# A nanobody against a Flavobacterium sorting domain

A tyrosine, the only large aromatic side chain at the binding site, lies on a strand among aliphatic and polar neighbors, close to a short loop. It belongs to the target, a secretion system C-terminal sorting domain-containing protein from Flavobacterium sp. All structures and changes in binding described here were computed, and none was checked by measurement.

Target sequence: MDGISYYPNPVKEELHLTWNLVANKLVKSIYLHDLNGRVLKTYSNLEHTSSYKISFFDYPQGTYLVVVQYNTNEQKTIKIVKK

Starting nanobody: QVQLVESGGGLVQAGGSLRLSCAASGSIDGIVRAGWYRQAPGKQRELVAAIVGGDFIIYADSVKGRFTLSRDNAKNTVYLQMNSLKPEDTAVYYCNVFNGQYYWGQGTQVTVSS

Predicted complex (target, then binder):
């Protein structure tokens, strides 16, 4: 899993994402989706960060997709279970 | 202004097949999600199928095993192969793309006669 660490999964309250700052490949945005394809939350302007916390407190139990998009438009999709 | 153009809709008998296509009139960079929604008269718009993050595919339960979503990355085109069509699949089918902004097509009618 190059680049992105995440915990805990399953999540109860907060999902912690961490990554290294690499000059030519920066995390730009994170998009949270449900399994109906709906975008629940967009997190933008992350180019100077190496971590982000996503609250799952208000979301029902289920499976979610977290799409991490780099400034190169490359993407990594992470499957997260909320309990 | 980039527009999404749907094609492939029409009238078909139950048990038949149709293939829907969605093409963008220009370039949309950084696509996070692309797919199809449908809306039947008197109902809310519902997801049919979507590709998320380039390769994670979601299908509505009502179409699993009958519909197949695919993408031609070279042409930036999304296809929906609809097999074993039923009258309950009758709806306007909308192409949708999300890259931080939403893009919607104007819709294509699919009518499945019994």
């Amino acid at each position: 899993m190059d680049g992105i660490s995440y915990y805990p999964n399953p999540v109860k309250e907060e999902l912690h994402l961490t990554w290294n700052l690499v000059a030519n490949k920066l995390v730009k945005s994170i998009y949270l989706h449900d399994l109906n394809g709906r975008v629940l939350k967009t997190y933008s302007n992350l180019e100077h960060t190496s971590s982000y916390k996503i609250s799952f407190f208000d979301y029902p139990q289920g499976t979610y997709l977290v799409v991490v998009q780099y400034n190169t438009n490359e993407q990594k999709t992470i499957k997260i279970v909320k309990k | 202004q980039v527009q999404l153009v749907e094609s492939g809709g029409g009238l078909v008998q139950a048990g038949g097949s149709l293939r829907l296509s969605c093409a963008a009139s220009g370039s949309i960079d950084g696509i996070v999600r692309a797919g199809w929604y449908r809306q039947a008269p008197g109902k809310q718009r519902e997801l049919v199928a979507a590709i998320v993050g380039g390769d994670f595919i979601i299908y509505a339960d009502s179409v699993k095993g009958r519909f197949t979503l695919s993408r031609d990355n070279a042409k930036n085109t999304v296809y929906l192969q609809m097999n074993s069509l039923k009258p309950e699949d009758t709806a306007v089918y909308y192409c949708n793309v999300f890259n931080g902004q939403y893009y919607w097509g104007q819709g294509t009618q699919v009518t499945v006669s019994s």

Numbering is sequential along each chain and follows no antibody scheme. The tyrosine is target Y31.

In the starting model, the backbones of G30 and I31 in the binder's CDR1 hydrogen-bonded to target Q69 and Q75, respectively. Binder V32 lay against target Y31 and V67, and binder R33 hydrogen-bonded to the backbone of target G37. In CDR2, V52 covered target H33 and L65, F56 met target L65, and I58 met target L35. Framework L47 rested on target N36, and F98 in CDR3 on target Y31 and V39.

Each trial placed mutations in the running best, initially this starting design. Mutated positions always belong to the binder.

## Trial 1: F to V at position 56

In the prediction, F to V at position 56 seemed inconsequential for binding. The CDR2 phenylalanine had rested on target L65, and valine reached both L65 and T77. A small hydrophobic side chain apparently served this patch as well as a ring. The starting design remained the running best.

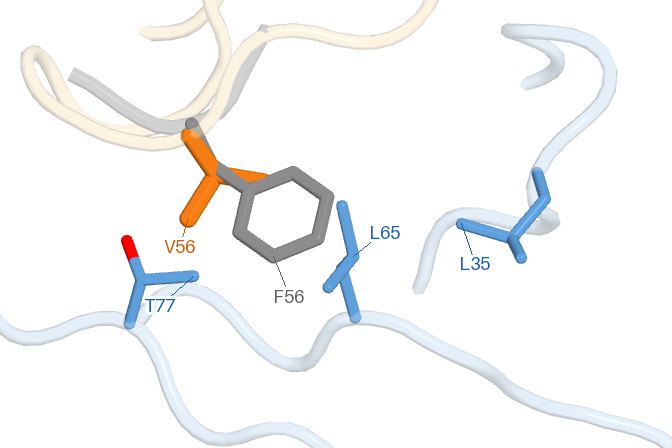
F to V at position 56 beside target L35, L65 and T77, with the old side chain gray, the new one orange and target residues blue. The close-ups each come from a single predicted structure, whose polar contacts are dashed; the discussion ignores those that don't recur across predictions.

## Trial 2: Y to E at position 102

The variant with Y to E at position 102 was expected to bind more tightly than the running best. The CDR3 tyrosine had only grazed target V39, and glutamate made no lasting contact, so the contacts did not explain the gain. The mutation was carried forward.

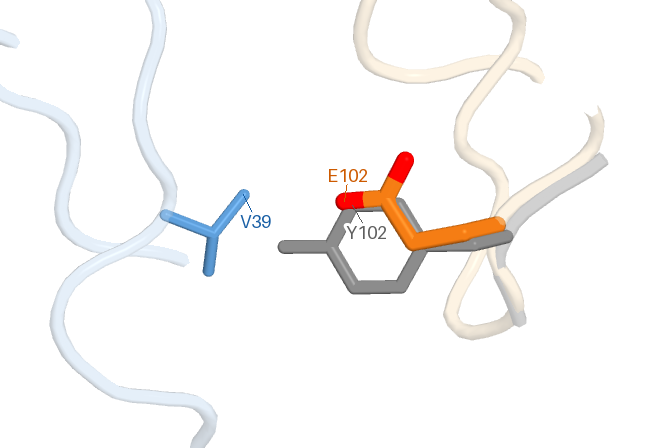
Y to E at position 102, near target V39.

## Trial 3: F to L at position 98

With F to L at position 98, the modelled complex was likely looser than with the running best. Phenylalanine had lain against target Y31 and V39, whereas leucine reached only V39. The loss of ring-to-ring packing with Y31 probably accounted for the decline, and phenylalanine stayed.

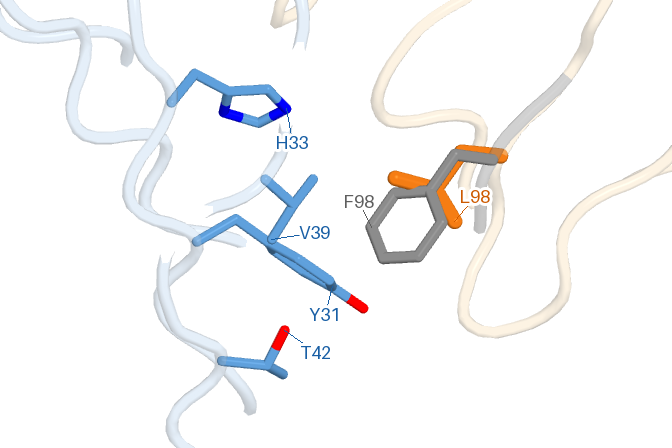
F to L at position 98, with target Y31, H33 and V39.

## Trial 4: I to P at position 31, V to S at 52, I to E at 58

After I to P at position 31, V to S at 52 and I to E at 58, predicted affinity stood far below that of the running best. No reliable binding arrangement emerged, and the set was dropped. Proline lacks the backbone NH that binder I31 may have offered target Q75. The other mutations put polar groups where V52 and I58 had covered target H33, L65 and L35. Any of them could have been responsible.

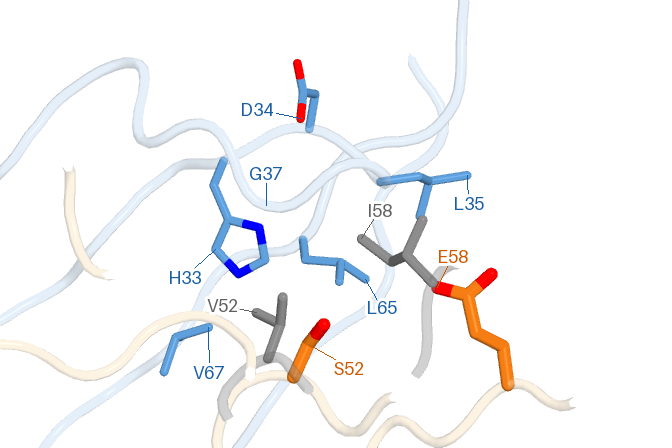
V to S at position 52 and I to E at 58, with target H33, L35 and L65.

## Trial 5: G to D at position 54, F to V at 56, F to Y at 98

Together, G to D at position 54, F to V at 56 and F to Y at 98 appeared favorable to predicted binding. Glycine had only brushed target Q75, while aspartate hydrogen-bonded to its backbone and side chain. Valine kept the contacts with target L65 and T77, and tyrosine those with target Y31 and V39. The new hydrogen bonds were a plausible source of the gain, but this trial did not isolate them. All three mutations entered the running best.

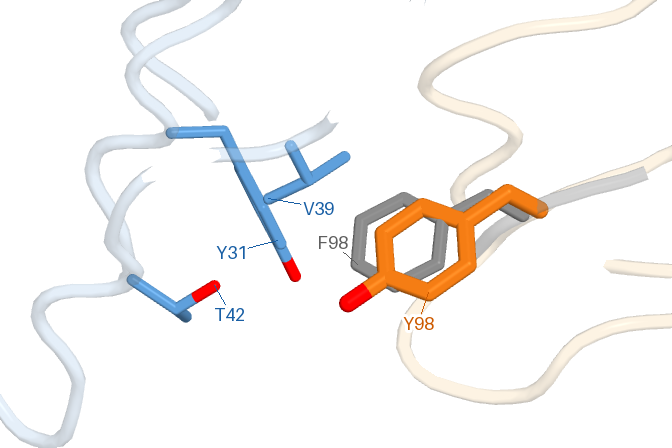
F to Y at position 98, with target Y31, V39 and T42.

## Trial 6: G to L at position 30, I to N at 58, N to F at 99

The variant with G to L at position 30, I to N at 58 and N to F at 99 was predicted to bind far less tightly. It could not be placed on the target with confidence and was discarded. Leucine added bulk where the binder's backbone met target Q69, asparagine replaced the hydrophobic cover for target L35, and phenylalanine enlarged a residue that had just grazed target Y31. Their effects could not be separated.

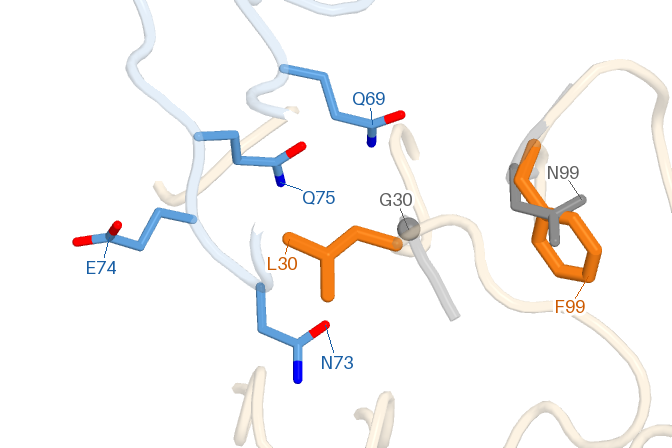
G to L at position 30 and N to F at 99, with target Q69, N73 and Q75.

## Trial 7: V to R at position 32

With V to R at position 32, the computed complex was likely far looser than with the running best. Valine had nestled against target Y31 and V67, but the arginine variant found no convincing fit. A long, charged side chain probably could not be accommodated in this compact, nonpolar spot. Valine was retained.

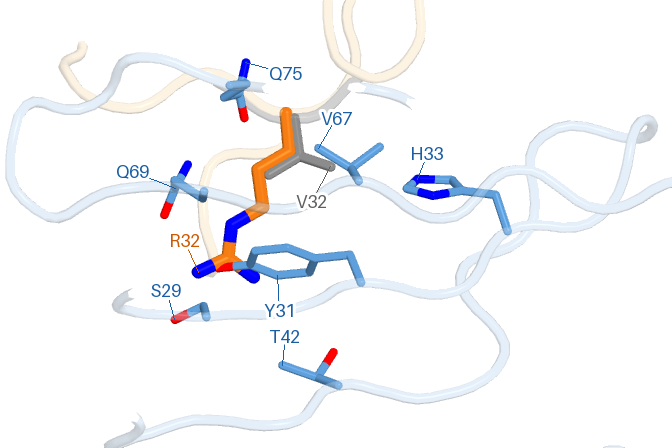
V to R at position 32, laid onto the earlier design's pose, with target Y31, V67 and Q69.

## Trial 8: G to S at position 53, D to T at 54, V to D at 56

Predicted affinity after G to S at position 53, D to T at 54 and V to D at 56 fell far below that of the running best. The model gave no dependable complex, and none of the mutations was kept. Serine may have crowded target V67, Q75 and T77, which glycine had lightly touched. Threonine removed the carboxylate beside target Q75, and aspartate brought a charge to the nonpolar target L65.

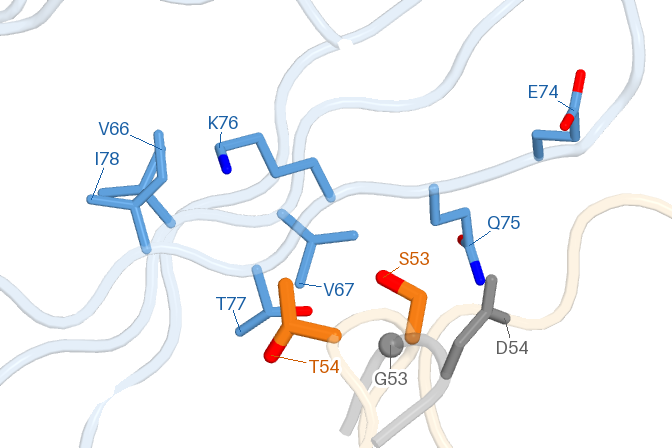
G to S at position 53 and D to T at 54, laid onto the earlier design's pose, with target V67, Q75 and T77.

## Trial 9: G to E at position 30

G to E at position 30 seemed strongly unfavorable to binding in the prediction. The glycine backbone had hydrogen-bonded to target Q69, whereas the glutamate variant had no well-defined position on the target. Glycine permits close approaches and backbone angles that other residues resist, and CDR1 may have needed either. It stayed in place.

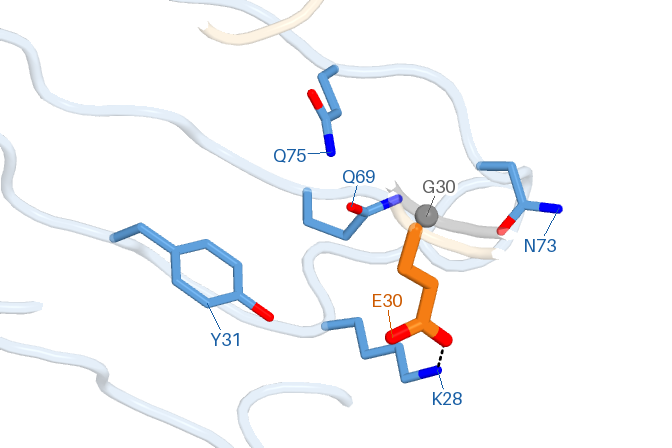
G to E at position 30, with target Q69, N73 and Q75.

## Trial 10: G to S at position 30, R to H at 33, D to I at 54

The variant with G to S at position 30, R to H at 33 and D to I at 54 was expected to bind far less tightly. Serine preserved the backbone hydrogen bond to target Q69 and added one to target N73. The new histidine packed against and hydrogen-bonded to target H33, but arginine's hold on target G37 was gone. Isoleucine leaned on target Q75 without aspartate's hydrogen bonds. The new contacts apparently did not offset what was lost, and the set was dropped.

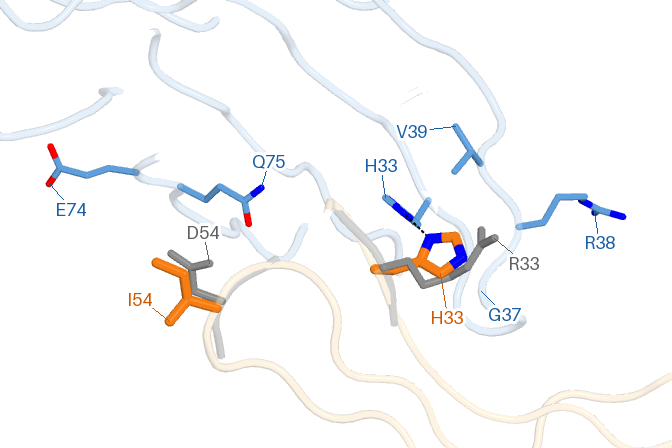
R to H at position 33 and D to I at 54, with target H33, G37 and Q75.

## Trial 11: D to E at position 54

With D to E at position 54, the predicted complex was about as tight as with the running best. Glutamate kept the hydrogen bond to the backbone of target Q75, and packed against that residue in place of bonding to its side chain. Either acid seemed to suit this spot, and aspartate remained.

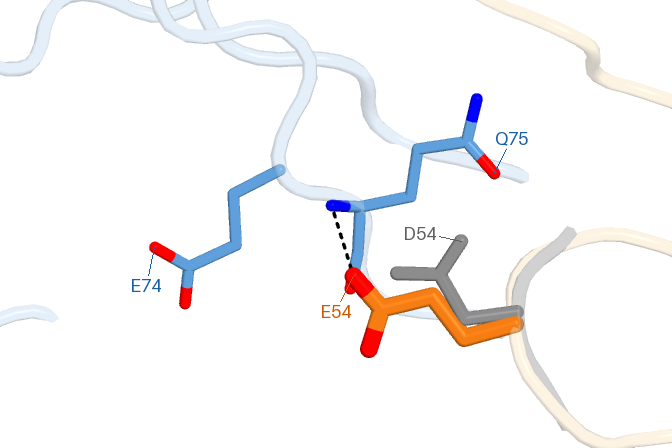
D to E at position 54, with target E74 and Q75.

## Trial 12: D to S at position 29

Computed affinity after D to S at position 29 stood roughly level with that of the running best. Both residues only skimmed target N73, suggesting that the charge on this CDR1 residue mattered little. Binder D54 gained packing against target Q75, without evident benefit. The mutation was not kept.

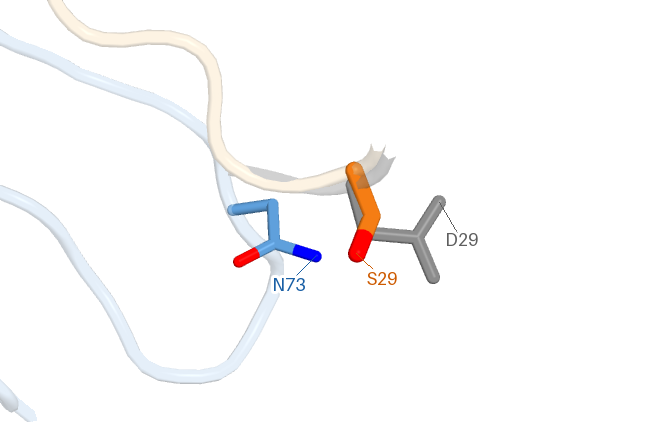
D to S at position 29, beside target N73.

## Trial 13: G to D at position 53, V to T at 56, Y to E at 98

In combination, G to D at position 53, V to T at 56 and Y to E at 98 appeared very unfavorable to predicted binding. No trustworthy complex resulted, and the running best stood. Aspartate added bulk and charge near target V67, threonine brought a hydroxyl toward target L65, and glutamate removed the ring that had met target Y31 and V39. Each plausibly disturbed nonpolar packing.

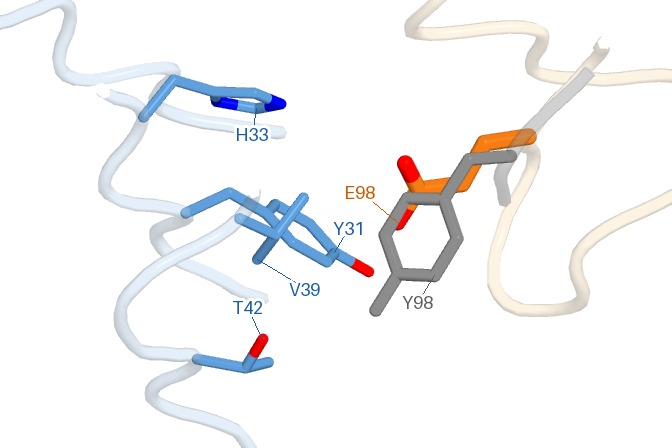
Y to E at position 98, laid onto the earlier design's pose, with target Y31, H33 and V39.

## Trial 14: V to F at position 32, R to W at 33, I to H at 58

The variant with V to F at position 32, R to W at 33 and I to H at 58 was predicted to bind far less tightly. Its placement on the target was uncertain, and it was set aside. Rings replaced the valine against target Y31 and V67, the arginine bonded to target G37, and the isoleucine on target L35. Crowding was a possible cause, though no single mutation could be blamed.

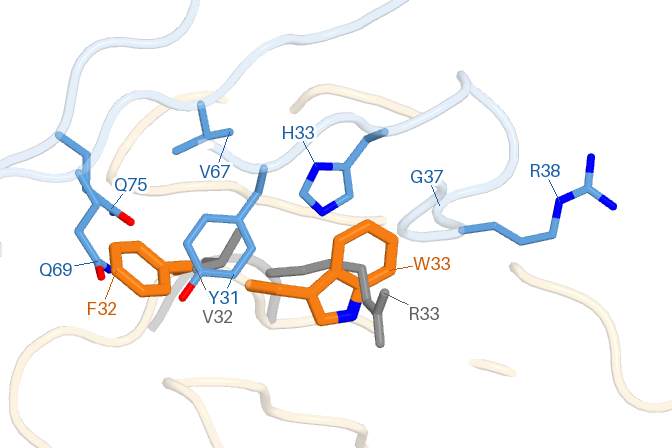
V to F at position 32 and R to W at 33, laid onto the earlier design's pose, with target Y31, G37 and V67.

## Trial 15: D to P at position 29, N to K at 99, Q to G at 101

With D to P at position 29, N to K at 99 and Q to G at 101, the modelled complex was likely tighter than with the running best. Proline settled against target N73, which aspartate had only skimmed. Lysine lost asparagine's faint contact with target Y31, and neither residue at 101 engaged the target steadily.

Elsewhere, binder R33 traded its packing on target G37 for packing and hydrogen bonding with target H33, while framework Y37 came to rest on G37. Proline may have stiffened CDR1, but the credit belonged to the set, which was carried forward.

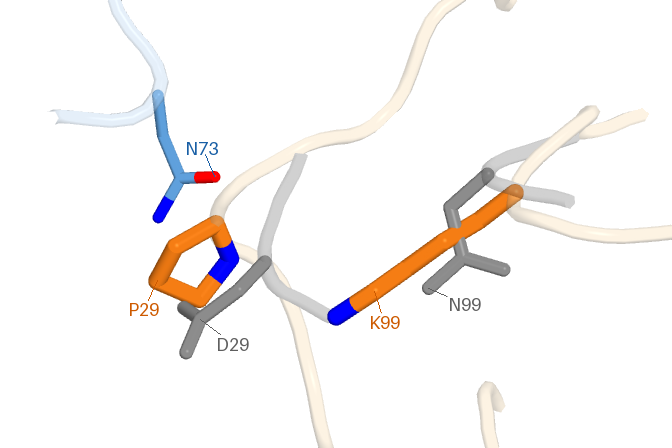
D to P at position 29 and N to K at 99, with target N73.

## Trial 16: D to E at position 54, V to F at 56, Y to F at 98

Predicted affinity after D to E at position 54, V to F at 56 and Y to F at 98 stood below that of the running best. Glutamate packed on target Q75 but lost aspartate's hydrogen bonds. F56 added target K79 to the contacts with L65 and T77, and F98 still met target Y31 and V39. The exchanges at 54 and 56 had each been neutral alone in earlier backgrounds, so the cause could have been their combination, the new background or the missing tyrosine hydroxyl. None was kept.

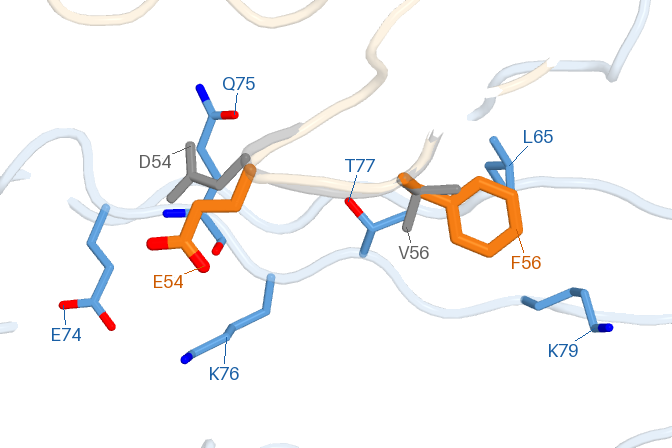
D to E at position 54 and V to F at 56, with target L65, Q75, T77 and K79.

## Trial 17: G to T at position 30

G to T at position 30 seemed highly unfavorable to computed binding. Threonine packed against target Q69 and hydrogen-bonded to target N73, but the backbone bond to Q69 disappeared, as did the packing of binder P29 on N73. Serine had kept that backbone bond in another poorly performing variant, so the broader inference was that this loop tolerated a side chain badly at 30. Glycine was retained.

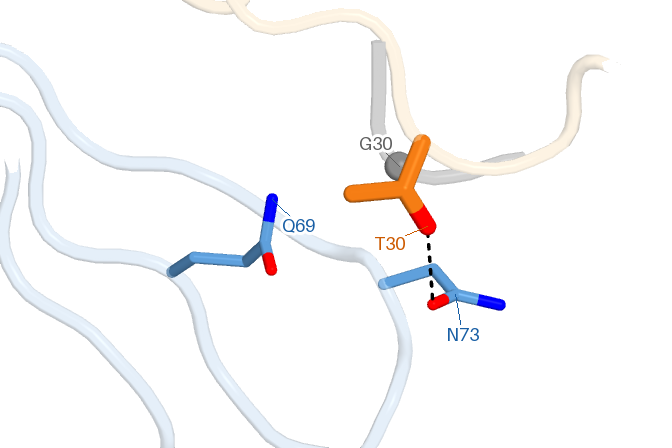
G to T at position 30, with target Q69 and N73.

## Trial 18: P to I at position 29

The variant with P to I at position 29 was expected to bind less tightly than the running best. Isoleucine only grazed target N73, as aspartate and serine had, and renewed packing of binder R33 on target G37 did not compensate. This suggested that proline itself contributed, through its fit against N73 or its rigidity. Proline stayed.

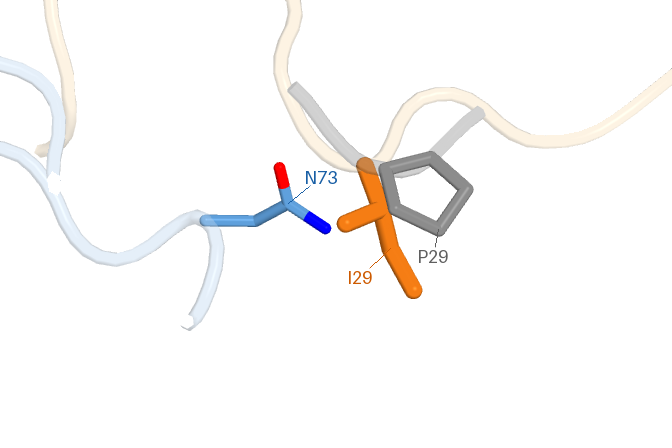
P to I at position 29, beside target N73.

## The final design

The best design overall came from trial 15. It differed from the start by P29, D54, V56, Y98, K99, G101 and E102. Its predicted binding was far better than that of the starting nanobody, and its interface was modelled with confidence.

Final sequence: QVQLVESGGGLVQAGGSLRLSCAASGSIPGIVRAGWYRQAPGKQRELVAAIVGDDVIIYADSVKGRFTLSRDNAKNTVYLQMNSLKPEDTAVYYCNVYKGGEYWGQGTQVTVSS

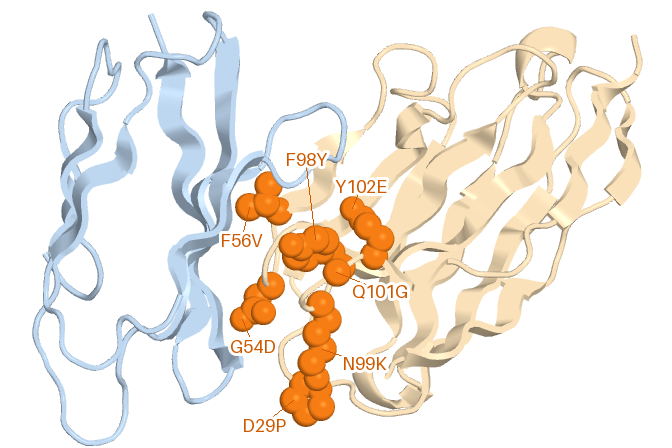
The whole final complex, with the target pale blue, the binder pale orange and side chains that differ from the start as orange spheres.

## What this target wants from a binder

The predictions favored a closely fitting CDR1, with proline at 29 against target N73, glycine at 30, and backbone hydrogen bonds from 30 and 31 to target Q69 and Q75. Around target Y31, they favored a compact valine at 32 and an aromatic ring at 98.

In CDR2, the better-predicted designs had an acid at 54, with aspartate hydrogen-bonding to target Q75, and hydrophobic side chains at 52, 56 and 58 over target H33, L65, T77 and L35. They also kept glycine at 53 and arginine at 33, which bridged target H33 and G37, while framework Y37 and L47 met the target's loop at N36 and G37. Support for 31, 33, 52, 53 and 58 came only from combined mutations. Glutamate was preferred to tyrosine at 102, for no visible reason.

The predictions most clearly disfavored a side chain at 30, arginine at 32 and loss of the ring at 98. More tentatively, they argued against polar or charged groups on the hydrophobic contacts of CDR2.